The target is an Hda lid domain-containing protein from Gammaproteobacteria: MAFGLPDLLSRLRAGLVYQMTSLDDEGKYAALRLRAANRGIEITDDVSEYLLRRYPRDMKILFALLERIDQTSLQRKRRVTIPLIREMEAELQG

The starting binder is a nanobody, numbered sequentially along its chain: QVQLVESGGGLVQAGGSLRLSCAASGSISSFRFVGWYRQAPGKQRELVAAILLKSLLVYADSVKGRFTLSRDNAKNTVYLQMNSLKPEDTAVYYCNVDDNGDYWGQGTQVTVSS

The predicted pose of the binder on its target:
Amino acid sequence: MAFGLPDLLSRLRAGLVYQMTSLDDEGKYAALRLRAANRGIEITDDVSEYLLRRYPRDMKILFALLERIDQTSLQRKRRVTIPLIREMEAELQG
Amino acid sequence: QVQLVESGGGLVQAGGSLRLSCAASGSISSFRFVGWYRQAPGKQRELVAAILLKSLLVYADSVKGRFTLSRDNAKNTVYLQMNSLKPEDTAVYYCNVDDNGDYWGQGTQVTVSS
């Protein structure tokens, strides 16, 4: 073994941080999709892009959005799509 | 770049109320996101309350039940009604919209004395 536990943790942390900061746009969209799937919310990369381009990249905000969208998808028996999200935005303006 | 003007701050005793206003140069109803943030000295700016999907209201846990976010499209203004204020609510409050980059207004100071 070439290094001890603290050195290994430092290398792993540096590698994780570097990889996250190097994500291209498709990687960022896939990461949001994966994290949503871990919470039981199925979305596509184009939905991820739509949300990430238009809303703050704050996880509390993004998951509040996804939960409301998912609830509406279930309510209306429609898949989570950009047209559905745009209808939600238009209807709720009053 | 959207111009934002915050107002309504001031000095208030704990338990008191204030109503903050955010006026925007564009039509406030067209924004998908409108949010209030605050920054206390020596701390990072944090989200306090937001309108998402043009109408979904989200609040930080520390302000739920005390703060109410509302929008008046006729006046092109977003309001933050702050009730039951606590000393820990002392901060400069800022509004922001959509992706406005690094552009922030001057904010409005809220000071809550004990």

The site is a mostly helical surface, where the target's Tyr55, Pro56, Ile61 and Leu65 offer hydrophobic contact amid the positive charges of Arg54, Lys60 and Arg68. The nanobody meets it with two binding loops, CDR1 and CDR2, and part of its framework. Every structure here, and every gain, loss or tie, is a computational estimate, not a measurement.

The first design puts threonine in place of Arg32, asparagine in place of Ser55 and alanine in place of Leu56. Arg32, in CDR1, lies against target Tyr55 and the like-charged Arg54. In CDR2, Ser55 has no steady partner and Leu56 leans on target Arg68. Predicted binding is weaker than at the start. No reliable pose emerges, so the cause cannot be traced.

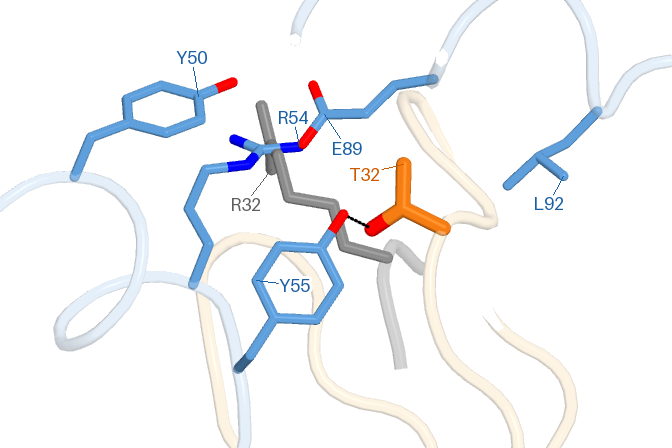
Threonine in place of Arg32 near target Arg54 and Tyr55, with the old side chain gray, the new one orange and target residues blue. These views use one predicted model apiece and draw its polar contacts as dashes; some don't hold up in repeat predictions, and the text doesn't count them.

The next design has alanine in place of Ser29, a CDR1 residue that grazes target Gln93, and leucine in place of the unengaged Ser55. It ranks lower than the start. Both swaps trade a hydroxyl for a nonpolar group, but the pose is too uncertain to show which matters.

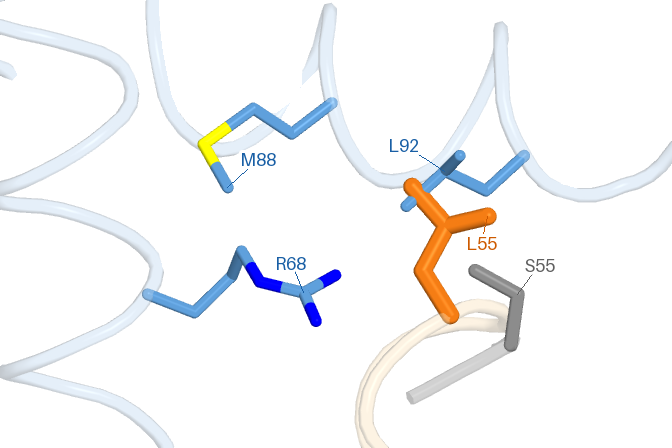
Leucine in place of Ser55, laid onto the earlier pose, near target Arg68, Met88 and Leu92.

Aspartate in place of Ser55 comes with asparagine in place of Val58, which rests on target Lys60. This design is a poorer predicted binder, with no settled placement. A polar amide may suit the hydrocarbon stem of that lysine less well than valine does.

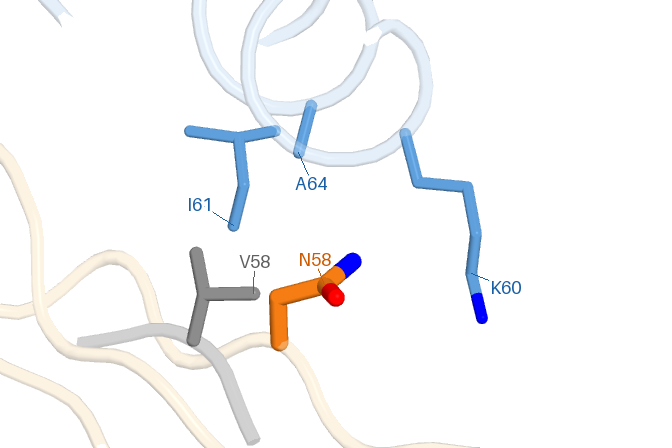
Asparagine in place of Val58, with target Lys60, Ile61 and Ala64.

Proline in place of Arg32 alters only the residue that meets target Arg54 and Tyr55. Predicted binding is essentially unchanged. Proline keeps the Tyr55 contact and leaves Arg54, so relief from charge repulsion may offset the lost packing. The starting design remains the running best.

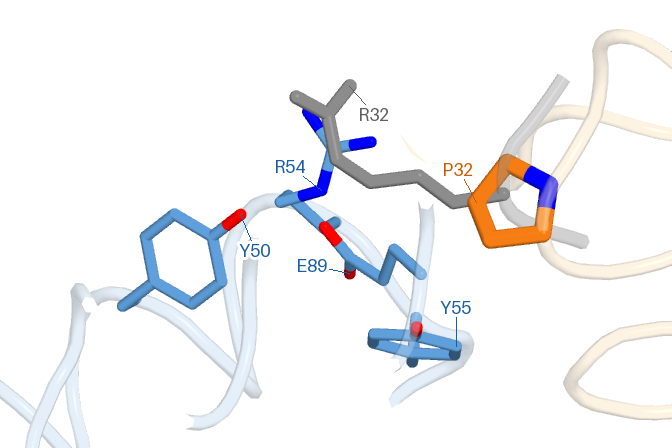
Proline in place of Arg32, beside target Arg54 and Tyr55.

Within CDR2, a design puts valine in place of Ala50, tyrosine in place of Leu52 and threonine in place of Lys54. Ala50 has no regular contact, Leu52 sits on target Ile61 and Leu65, and Lys54 brushes target Leu92. The combination is predicted to diminish binding sharply. Its pose is unresolved, though a large ring could plausibly crowd the space that leucine fills.

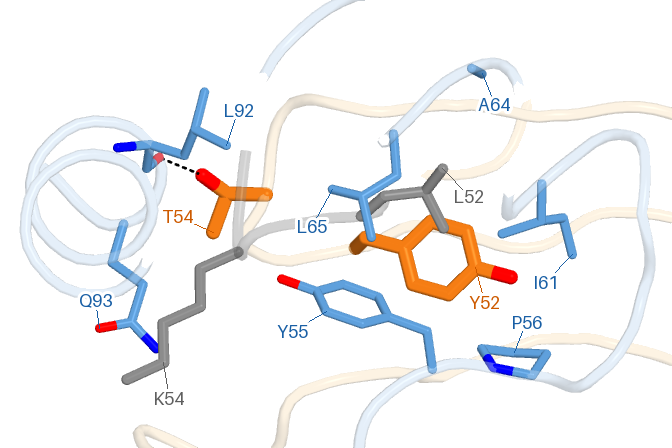
Tyrosine in place of Leu52 and threonine in place of Lys54, near target Ile61, Leu65 and Leu92.

Lysine in place of Arg32 keeps a positive charge at the position facing target Arg54 and Tyr55. The design underperforms in silico and has no dependable pose. Lysine may retain the repulsion while lacking arginine's flat guanidinium group for packing.

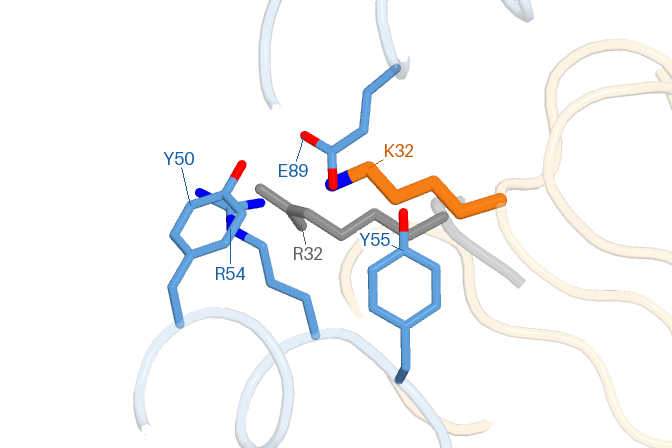
Lysine in place of Arg32, beside target Arg54, Tyr55 and Glu89.

Another design combines leucine in place of Ser29, at the edge of target Gln93, tyrosine in place of Arg32, by target Arg54 and Tyr55, and valine in place of the unengaged Ala50. It ranks lower. With its placement in doubt, no contact explains the loss.

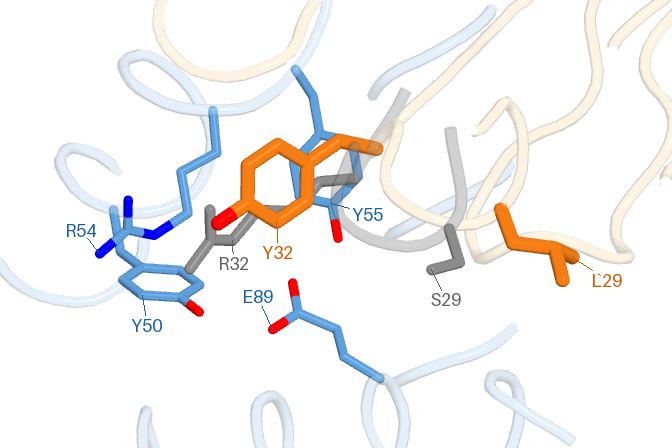
Tyrosine in place of Arg32 and leucine in place of Ser29, with target Arg54, Tyr55 and Glu89.

Tryptophan in place of Arg32 joins glutamate in place of Leu52 and valine in place of Ser55. Of the old residues, Arg32 touches target Arg54 and Tyr55, and Leu52 covers target Ile61 and Leu65. Predicted binding is much weaker. The pose is unreliable, but setting a carboxylate against a hydrophobic patch is a likely cost.

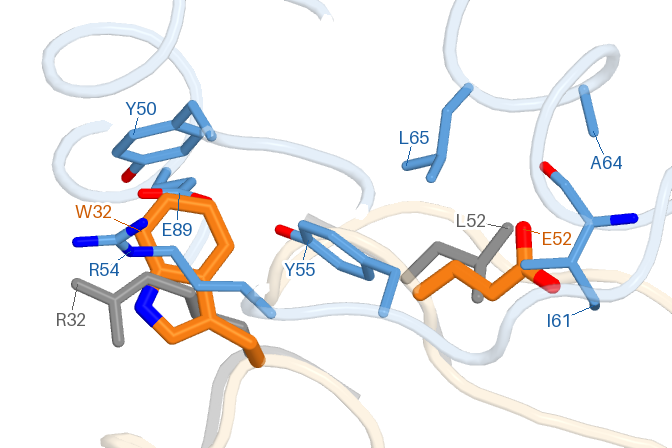
Tryptophan in place of Arg32 and glutamate in place of Leu52, laid onto the earlier pose, near target Tyr55, Ile61 and Leu65.

Phenylalanine in place of Leu53 enlarges a CDR2 side chain that rests on target Leu65. This swap is predicted to boost binding, and the design becomes the running best. The nanobody shifts, with the ring now against target Tyr55, Glu89, Leu92 and Gln93. Framework Leu47 gains target Asp58, while Leu56 leaves target Arg68. The gain probably comes from the broader surface covered by position 53.

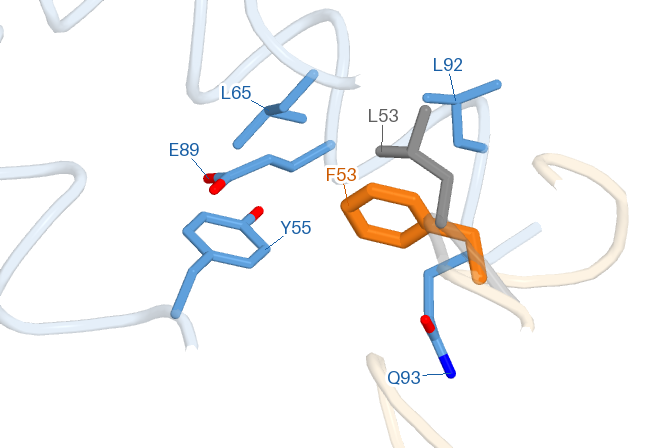
Phenylalanine in place of Leu53, with the old binder laid onto the new pose, among target Tyr55, Glu89, Leu92 and Gln93.

On this background, glycine in place of Phe53 removes the ring from that patch, and tyrosine in place of Arg32 changes a neighbor of target Arg54. The design is a far poorer predicted binder. No firm pose is found, though glycine has no side chain to fill the vacated space, which may account for much of the drop.

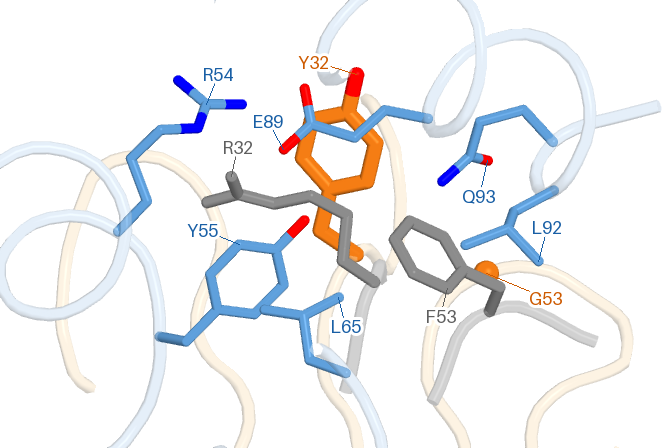
Tyrosine in place of Arg32 and glycine in place of Phe53, with target Arg54, Tyr55, Glu89 and Leu92.

Leucine in place of Phe31 is paired with phenylalanine in place of Tyr59. The old residues only skim target Gln93 and Lys60, respectively. The design ranks about level with the running best, which stays. Leu31 makes a backbone hydrogen bond to Gln93 and Phe59 remains marginal, suggesting that neither side chain bears much load.

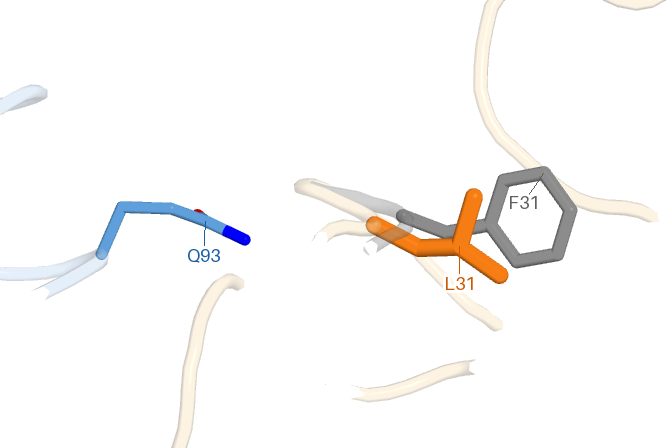
Leucine in place of Phe31, next to target Gln93.

The next design puts tyrosine in place of Phe53, arginine in place of Ser55 and lysine in place of Tyr59. Phe53 occupies the patch around target Tyr55 and Leu92, while Ser55 and Tyr59 just reach target Arg68 and Lys60. Predicted binding is weaker. Tyr53 keeps the packing and hydrogen-bonds to target Tyr55, and Arg55 meets target Leu92, but Ser29 loses a backbone hydrogen bond to target Gln93. Added positive charge near a basic surface may outweigh the new contacts.

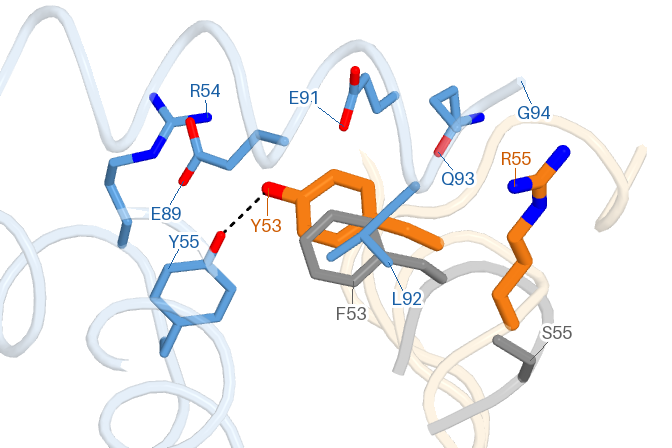
Tyrosine in place of Phe53 and arginine in place of Ser55, near target Tyr55, Glu89, Leu92 and Gln93.

Valine in place of Phe33 shrinks a CDR1 residue lying on target Pro56 and Ile61, while tyrosine in place of Val58 enlarges one on target Lys60 and Ile61. The pair outperforms in silico and gives the new running best. The pose moves: Val33 adds target Tyr55, Tyr58 keeps only Lys60, Ala50 reaches Ile61, and Leu52 leaves Ile61 for Leu92. Leu56 gains a backbone hydrogen bond to target Arg68, while Phe53 loses target Tyr55. A smaller residue 33 may let the surfaces settle together, though neither swap is tested alone.

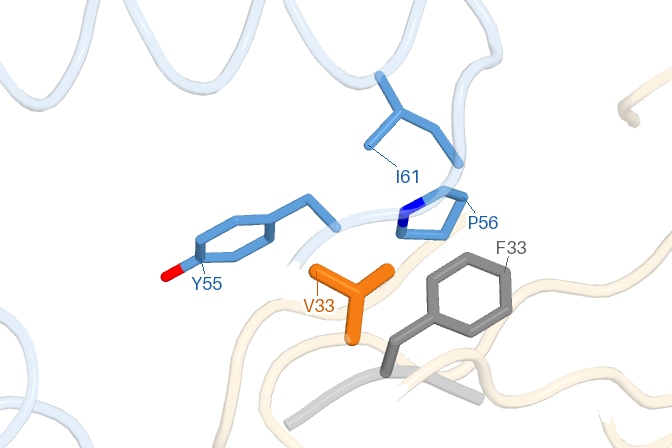
Valine in place of Phe33, against target Tyr55, Pro56 and Ile61.

Phenylalanine in place of Val33 is now combined with proline in place of Lys54 and threonine in place of Ser55. Val33 contacts target Tyr55, Pro56 and Ile61, Lys54 lightly touches target residues 92 to 94, and Ser55 hydrogen-bonds to target Arg68. The design ranks far lower and lacks a credible pose. Renewed bulk at 33 or a proline-constrained CDR2 could be responsible.

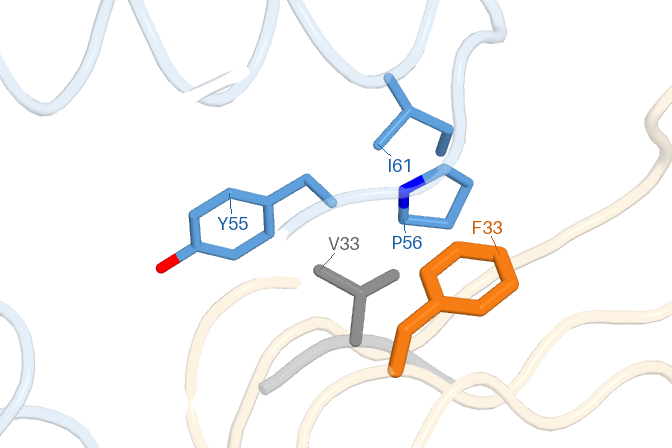
Phenylalanine in place of Val33, with target Tyr55, Pro56 and Ile61.

A design reaching into CDR3 has asparagine in place of Asp98 and glycine in place of Asn100, along with tryptophan in place of Tyr59 in CDR2. Only Asp98 has a steady contact, with target Pro56. This is a better predicted binder, and all three swaps carry forward. Asn98 touches target Tyr55 as well as Pro56, Gly100 grazes target Arg53, and Trp59 stays unengaged. A neutral amide may sit more easily against those rings, and glycine may let the loop draw closer.

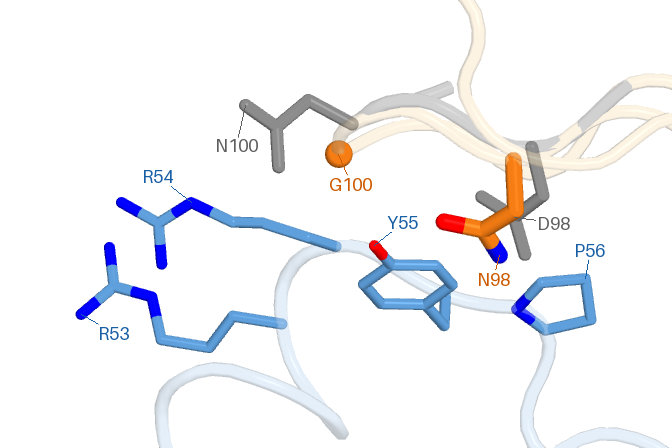
Asparagine in place of Asp98 and glycine in place of Asn100, near target Arg53, Arg54, Tyr55 and Pro56.

Valine in place of Leu52, leucine in place of Phe53 and valine in place of Tyr58 all reduce bulk. Leu52 touches target Leu92, Phe53 touches target Glu89, Leu92 and Gln93, and Tyr58 touches target Lys60. Predicted binding is stronger, making this the running best. Val52 and Leu53 both reach target Tyr55, Leu53 keeps the ring's partners, and Val58 regains target Ile61. Ser55 hydrogen-bonds to the backbone of target Leu92, although framework Tyr37 loses its hold on target Asp58. Positions 53 and 58 are back to their starting residues, so the preferred size apparently depends on the neighbors.

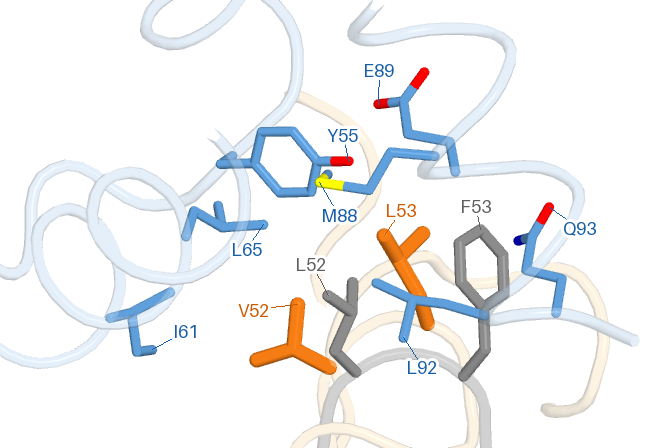
Leucine in place of Phe53 and valine in place of Leu52, among target Tyr55, Glu89, Leu92 and Gln93.

Phenylalanine in place of Val33, on target Pro56 and Ile61, next accompanies glutamate in place of Ser55, the hydrogen-bond partner of target Leu92. The swaps are predicted to diminish binding greatly. Phe33 keeps valine's partners, and Glu55 trades the hydrogen bond for a salt bridge with target Arg68. Meanwhile Ala50 leaves target Ile61, and Gly100 loses a backbone-to-backbone hydrogen bond with target Arg54. The ring may be propping the surfaces apart.

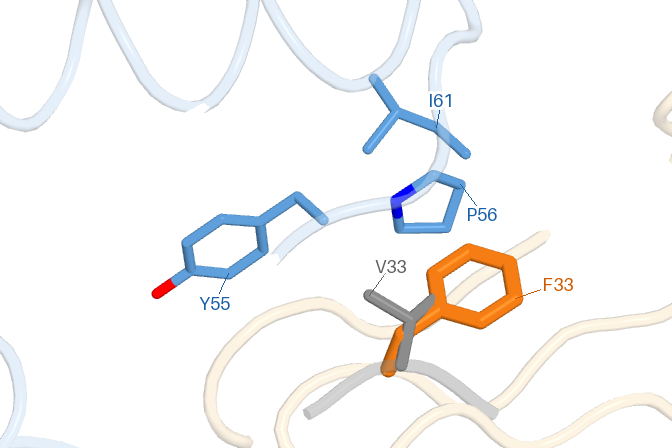
Phenylalanine in place of Val33, beside target Tyr55, Pro56 and Ile61.

Lysine in place of Arg32 comes with isoleucine in place of Val33 and glycine in place of Ser55. Arg32 now has a salt bridge to target Glu89 besides touching Arg54 and Tyr55. Val33 rests on target Pro56 and Ile61, and Ser55 bonds to target Leu92. The design underperforms badly in silico. Lys32 hydrogen-bonds to the backbone of target Arg54 but forms no salt bridge, Ile33 exchanges target Ile61 for Tyr55, and Gly55 has no lasting contact. The Ala50 and Gly100 contacts vanish again, so the damage is probably shared.

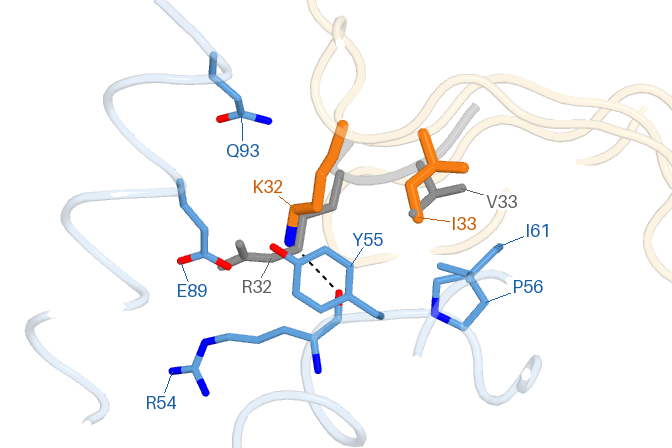
Lysine in place of Arg32 and isoleucine in place of Val33, near target Arg54, Tyr55, Pro56, Ile61 and Glu89.

Another design has phenylalanine in place of Leu53, valine in place of Leu56 and valine in place of Asn98. Leu53 fills the patch around target Tyr55 and Leu92, Leu56 meets target Leu65, and Asn98 meets target Pro56. It ranks far lower. Phe53 spreads onto target Leu65, Arg68, Ile69 and Met88, Val56 moves to target Ala64 and Arg68, and Val98 keeps Pro56. Both Ser55 and Gly100 lose their hydrogen bonds to the target's backbone, a cost that the wider packing seems unable to repay.

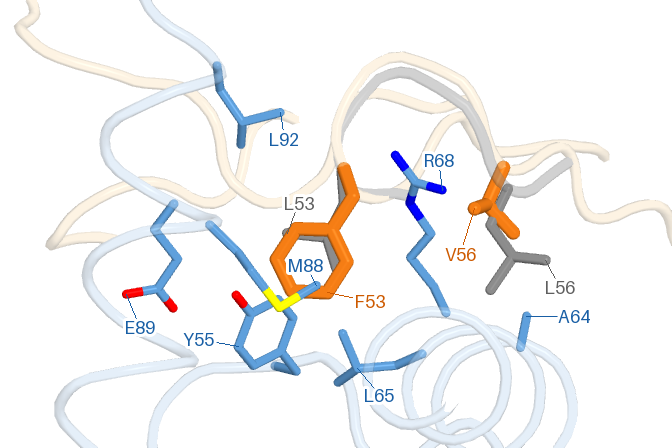
Phenylalanine in place of Leu53 and valine in place of Leu56, with the old binder laid onto the new pose, near target Tyr55, Leu65, Arg68 and Leu92.

The best design overall carries Val33, Val52, Trp59, Asn98 and Gly100. It has a confidently modelled interface and is a far better predicted binder than the start: QVQLVESGGGLVQAGGSLRLSCAASGSISSFRVVGWYRQAPGKQRELVAAIVLKSLLVWADSVKGRFTLSRDNAKNTVYLQMNSLKPEDTAVYYCNVNDGGDYWGQGTQVTVSS

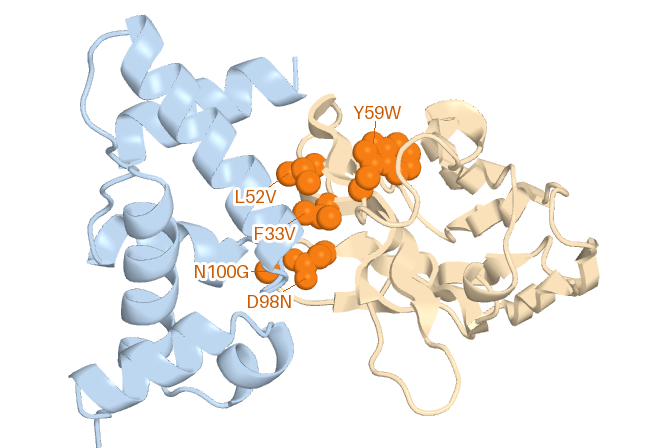
The final complex, with the target pale blue, the binder pale orange and side chains that differ from the start as orange spheres.

Against this target, the predictions favor compact hydrophobic side chains at the center of the interface. Binder Val33, Leu47, Ala50 and Val58 gather around target Ile61, Val52 meets Tyr55, and Leu56 covers Leu65. Position 53 needs a substantial nonpolar side chain for the patch of target Tyr55, Glu89, Leu92 and Gln93: phenylalanine helps in the starting context, while leucine serves in the final one.

Around that core, the favored design uses Ser55 and Gly100 to hydrogen-bond to the target's backbone, and neutral Asn98 to lie on target Pro56. Binder Arg32 and Asp61 form salt bridges with target Glu89 and Lys60. The predictions argue against bulk or charge at 52, glycine at 53, enlarging Val33 and replacing Ser55, although these warnings all come from combined swaps. Above all, they disfavor new packing or salt bridges gained at the expense of the hydrogen bonds to the target's backbone.